The target was an arsenate reductase family protein from Helicobacter.

Target sequence: MMKVWGIKNCQSVKKALEVLERKNIAYVFIDYKKNPPSAAQIGQWVQQVGIDIVLNVKGKTYRDLQLKDKNLSLDAKIAMMCEYPTLIKRPILEKDEEVYFGFDEQKYEEIL

Starting antibody Fv, with heavy (HC) and light (LC) chains each numbered sequentially: VH: QVQLVQSGAEVKKPGASVKVSCKASGYTYTFLFLNWVRQAPGQGLEWMGWILISSQQADYAQKVQGRVTMTADTSTSTAYMDLRSLRSDDTAVYYCARRVRDPGEGRQWVWGQGTTVTVSS VL: DIVMTQTPLSLSVTPGQPASISCKSSQSLLLDDDYNTFYWYLQKPGQPPQLLIYEVSDRASGVPDRFSGSGSGTDFTLKISRVEAEDVGIYYCMQTLSLLITFGQGTKVEIK

Every structure and every change in binding described here was a computational estimate, not a measurement.

The first mutant combined HC Ser54 to His with LC Leu31 to Trp. The serine had grazed target Asp75, while the leucine rested against target Thr61 and Tyr84. The predicted binding outcome, compared with the starting design, was a large loss. No reliable pose emerged. Tryptophan may have been too bulky for the leucine's place, although the histidine could also have been responsible.

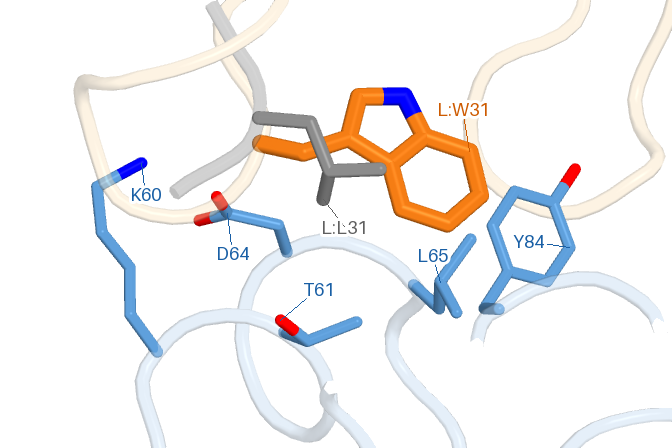
LC Leu31 to Trp, overlaid on the earlier pose near target Thr61 and Tyr84, with the old side chain gray, the new one orange and target residues blue. These views use one predicted model apiece and draw its polar contacts as dashes; only those that persist from model to model count as bonds in the text.

Next came HC Phe33 to Leu with LC Asp34 to Asn. The phenylalanine had lain against target Ala79, Met80 and Glu83, and the aspartate formed a salt bridge with target Lys33. With these replacements, predicted binding went down. The complex could not be modelled with confidence; losing either the broad ring or the negative charge could have mattered.

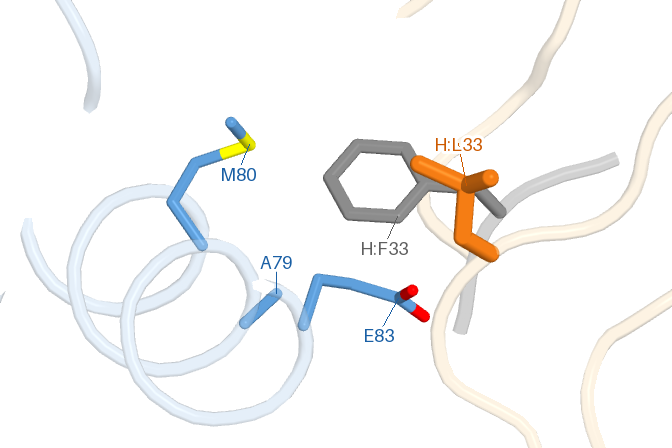
HC Phe33 to Leu beside target Ala79, Met80 and Glu83.

HC Ser55 to Asp altered a CDR-H2 residue that had only brushed target Ser73 and Asp75. The binder's modelled hold tightened, and this mutant became the current lead. The aspartate hydrogen-bonded to target Ser73, while nearby packing rearranged, bringing HC Trp50 against target Leu72. Carboxylates accept hydrogen bonds well, and that benefit apparently outweighed sitting beside the like charge of target Asp75.

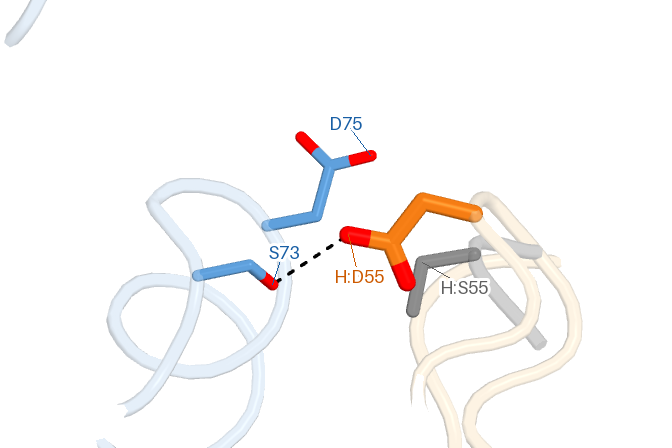
HC Ser55 to Asp beside target Ser73 and Asp75.

HC Leu52 to Lys replaced a side chain nestled against target Asp75 and Ala76. Introducing it brought a steep decline in predicted binding relative to the current lead. No dependable pose was found. Although lysine could in principle pair with the aspartate, partly burying its charge probably cost more than any pairing returned.

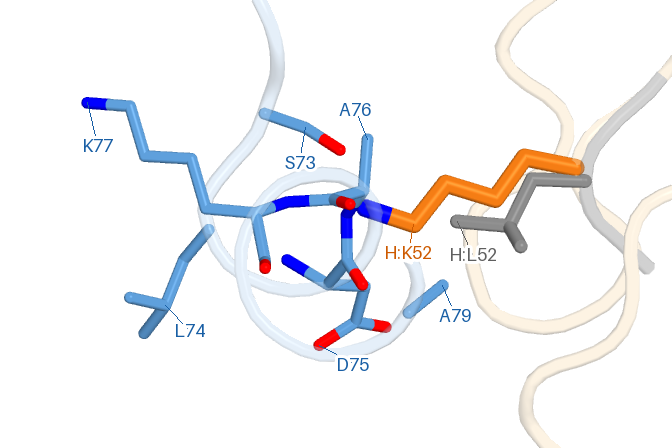
HC Leu52 to Lys, overlaid on the earlier pose near target Asp75, Ala76 and Lys77.

HC Gln57 to Asp was paired with HC Arg107 to Tyr. The glutamine had hydrogen-bonded to target Asn71 and Ser73; the arginine had bonded to the backbone of target Glu83 and leaned on target Tyr84. Computed affinity worsened greatly. The pose was uncertain, but both replacements removed nitrogen donors on flexible side chains, plausibly breaking bonds to the target backbone.

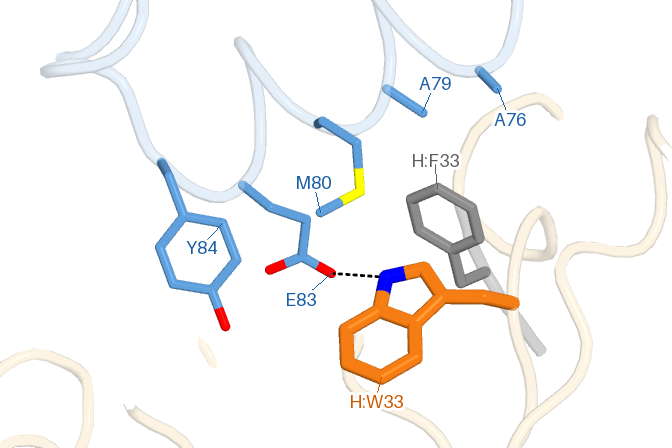
That pairing is set aside here for a moment.

Correction of order and figures requires the clean text below.

The target was an arsenate reductase family protein from Helicobacter, and the account resumes from the mutant that actually followed HC Leu52 to Lys and preceded the pair just described.

That mutant joined HC Phe33 to Trp with LC Ser98 to Arg. The phenylalanine had covered target Ala76, Ala79 and Met80, and the serine had skimmed target Leu65, Gln66 and Lys70. Predicted affinity fell sharply against the current lead. With no trustworthy pose, crowding by the larger ring and repulsion between the arginine and target Lys70 both remained possible explanations.

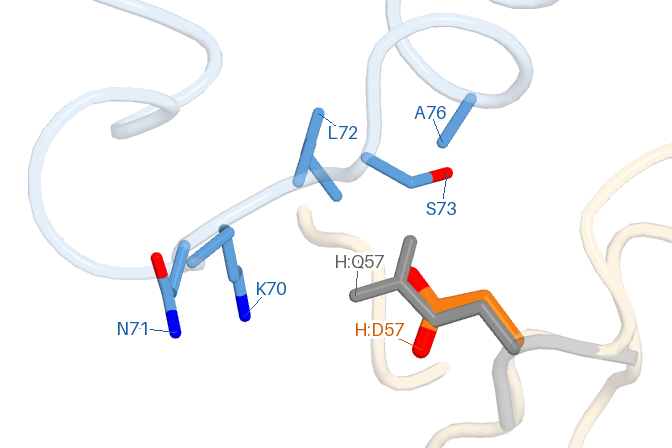
HC Gln57 to Asp, overlaid on the earlier pose near target Asn71, Leu72 and Ser73.

LC Leu99 to Pro changed a CDR-L3 residue that had rested on target Met80. Against the current lead, the predicted outcome was a loss. The binder shifted: the proline met target Leu65 and HC Asp59 paired with target Lys70, but HC Phe31 and HC Phe33 gave up some packing. The short, rigid proline probably could not reproduce the leucine's fit.

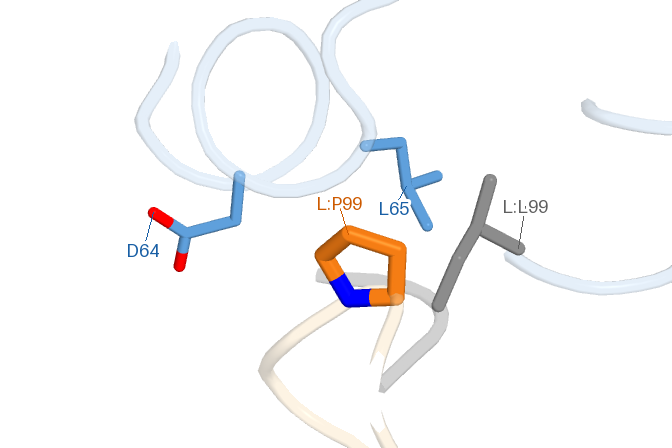
LC Leu99 to Pro near target Asp64 and Leu65, with the old binder overlaid on the new pose.

LC Ser98 to Glu replaced the serine lying lightly against target Leu65, Gln66 and Lys70. Predicted binding went down. The glutamate touched and hydrogen-bonded to target Gln66, and its backbone bonded to target Lys70. These added contacts did not explain the decline.

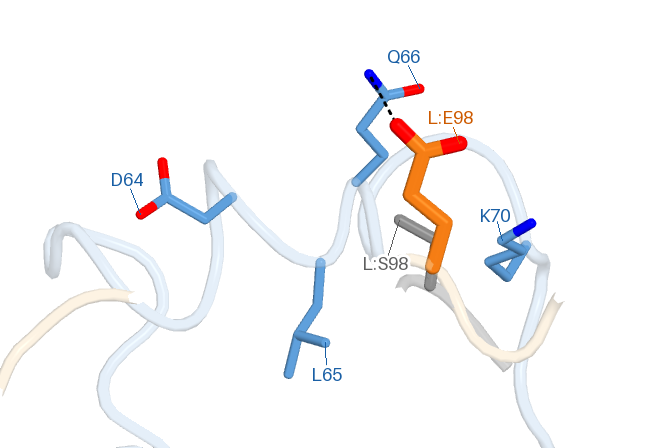
LC Ser98 to Glu beside target Asp64, Leu65, Gln66 and Lys70.

HC Gly104 to Met involved a CDR-H3 position without lasting target contact. The modelled hold loosened greatly. Methionine made no steady contact either, and HC Arg101 gained a bond to the backbone of target Glu83, so the contacts offered no explanation. The loop may have needed glycine's backbone freedom.

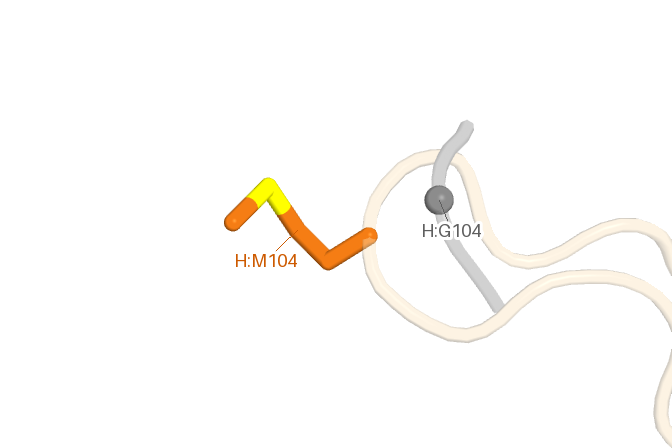
HC Gly104 to Met, with no target residue near enough to draw.

HC Leu32 to Phe came with LC Thr96 to Arg. The leucine had made no steady target contact, and the threonine had just reached target Tyr84. Introducing the pair improved predicted binding, and both joined HC Asp55 in the current lead. In a shifted pose, the arginine formed a salt bridge with target Glu83 and lay against target Tyr84, to which its backbone also hydrogen-bonded. The phenylalanine stayed out of steady contact. Charge pairing was a plausible contributor, but neither replacement was tested alone.

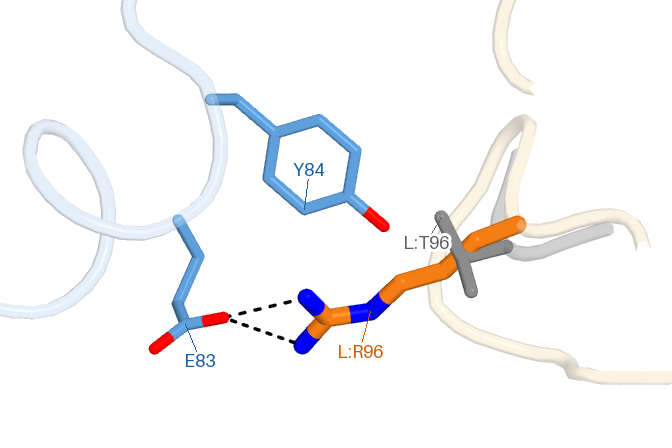
LC Thr96 to Arg near target Glu83 and Tyr84, with the old binder overlaid on the new pose.

HC Phe31 to Ile removed a ring that now sat against target Asp75. Computed affinity worsened. The isoleucine reached target Ala39, Asp75, Ile78 and Ala79, but HC Asp55 lost its bond to the backbone of target Ser73 and approached target Asp75, while LC Asp33 left target Cys10. These disturbances may have outweighed the wider local packing.

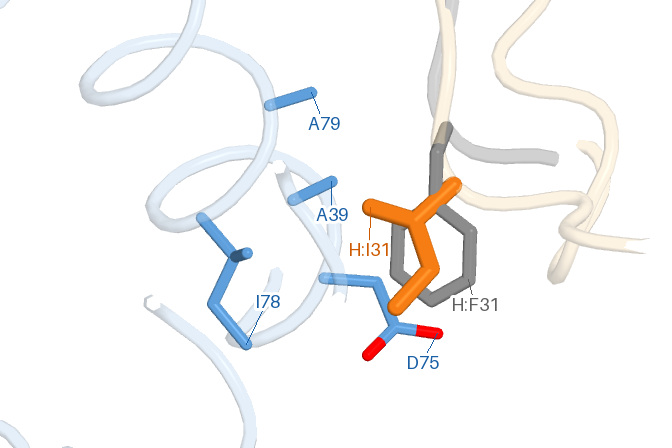
HC Phe31 to Ile among target Ala39, Asp75, Ile78 and Ala79.

HC Phe33 to Tyr was combined with HC Arg99 to Val. The ring had contacted target Ala79, Met80 and Glu83, and the arginine had formed a salt bridge with that same glutamate. Through these replacements, predicted affinity fell steeply. Tyrosine kept the ring's partners, whereas valine scarcely reached the glutamate. The missing salt bridge was a likely cause, though a penalty from the added hydroxyl could not be excluded.

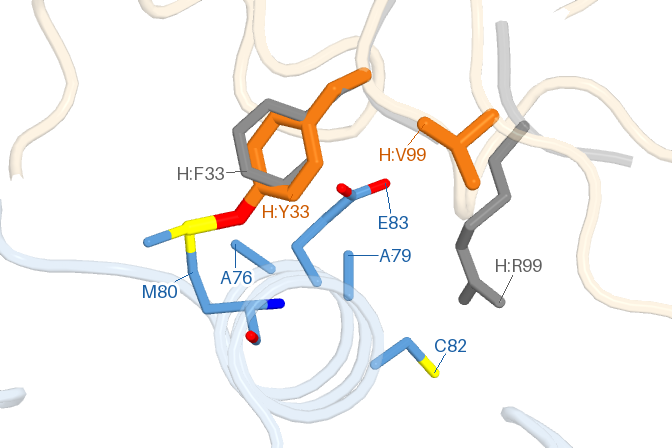
HC Phe33 to Tyr and HC Arg99 to Val near target Ala79, Met80 and Glu83.

HC Glu105 to Gly removed a CDR-H3 side chain with no persistent target contact. The predicted outcome was a gain, and the replacement was carried into the current lead. Glycine only grazed target Lys34, but HC Arg101 and HC Arg107 gained hydrogen bonds to the backbones of target Pro36 and Cys82, respectively. A more flexible loop probably let these neighbours settle closer.

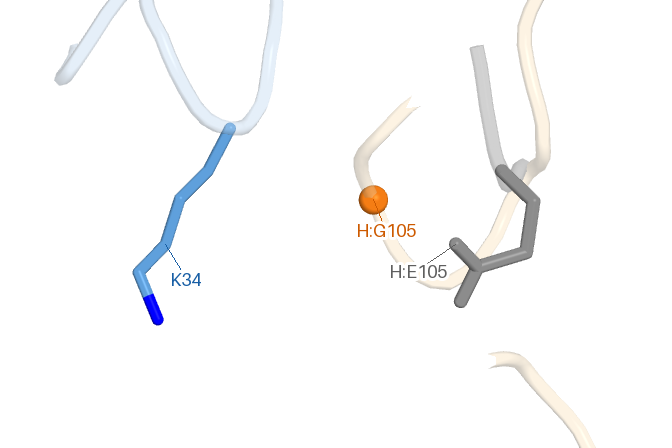
HC Glu105 to Gly near target Lys34, with the old binder overlaid on the new pose.

LC Leu99 to Pro was then tried in this background, where the leucine touched target Leu65, Met80 and Tyr84. Predicted binding went down sharply. Proline made no stable contact, LC Leu31 came away from target Tyr84, and HC Asp55 lost its bond to the backbone of target Ser73. The penalty may have been larger this time because the leucine had more packing to lose.

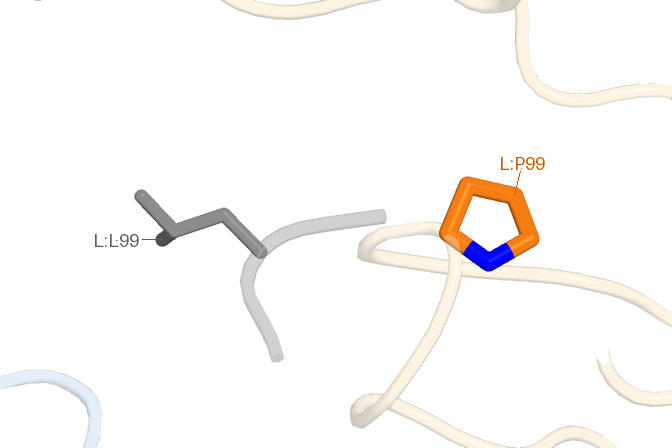
LC Leu99 to Pro, with the old binder overlaid on the new pose and no target residue near enough to draw.

The best design overall carried HC Leu32 to Phe, HC Ser55 to Asp, HC Glu105 to Gly and LC Thr96 to Arg. It was predicted to bind far better than the start, with a confidently modelled interface.

Final sequence: VH: QVQLVQSGAEVKKPGASVKVSCKASGYTYTFFFLNWVRQAPGQGLEWMGWILISDQQADYAQKVQGRVTMTADTSTSTAYMDLRSLRSDDTAVYYCARRVRDPGGGRQWVWGQGTTVTVSS VL: DIVMTQTPLSLSVTPGQPASISCKSSQSLLLDDDYNTFYWYLQKPGQPPQLLIYEVSDRASGVPDRFSGSGSGTDFTLKISRVEAEDVGIYYCMQRLSLLITFGQGTKVEIK

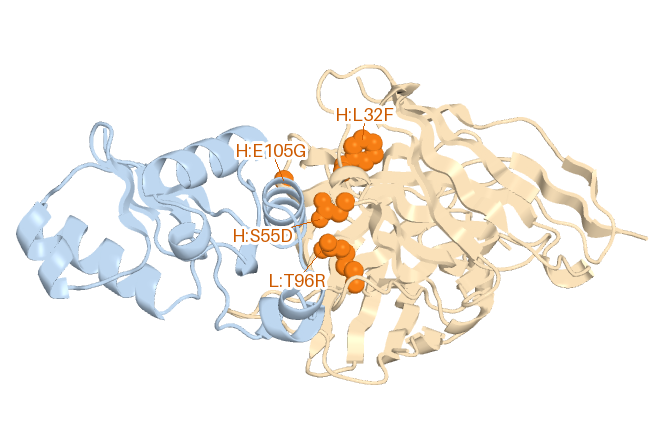
The final complex, with the target pale blue, the binder pale orange and side chains that differ from the start as orange spheres.

The predictions favored positive charge around target Glu83, supplied by HC Arg99, HC Arg107 and LC Arg96. Beside it they favored fitted hydrophobic side chains: HC Phe33 and HC Leu52 on the target helix bearing Ala76, Ala79 and Met80, and LC Leu31 and LC Leu99 around target Tyr84. Hydrogen bonds from HC Asp55, HC Gln57 and LC Asp32 extended the interface, as did salt bridges from LC Asp33 to target Arg90 and LC Asp58 to target Lys34. Glycine was preferred at HC positions 104 and 105.

The predictions argued against lysine at HC 52, isoleucine at HC 31, methionine at HC 104, glutamate at LC 98 and proline at LC 99. Replacing HC Phe33 or the CDR-H3 arginines at 99 and 107 also fared poorly, though only paired mutants tested this. Extra contacts at one position did not guarantee better predicted binding.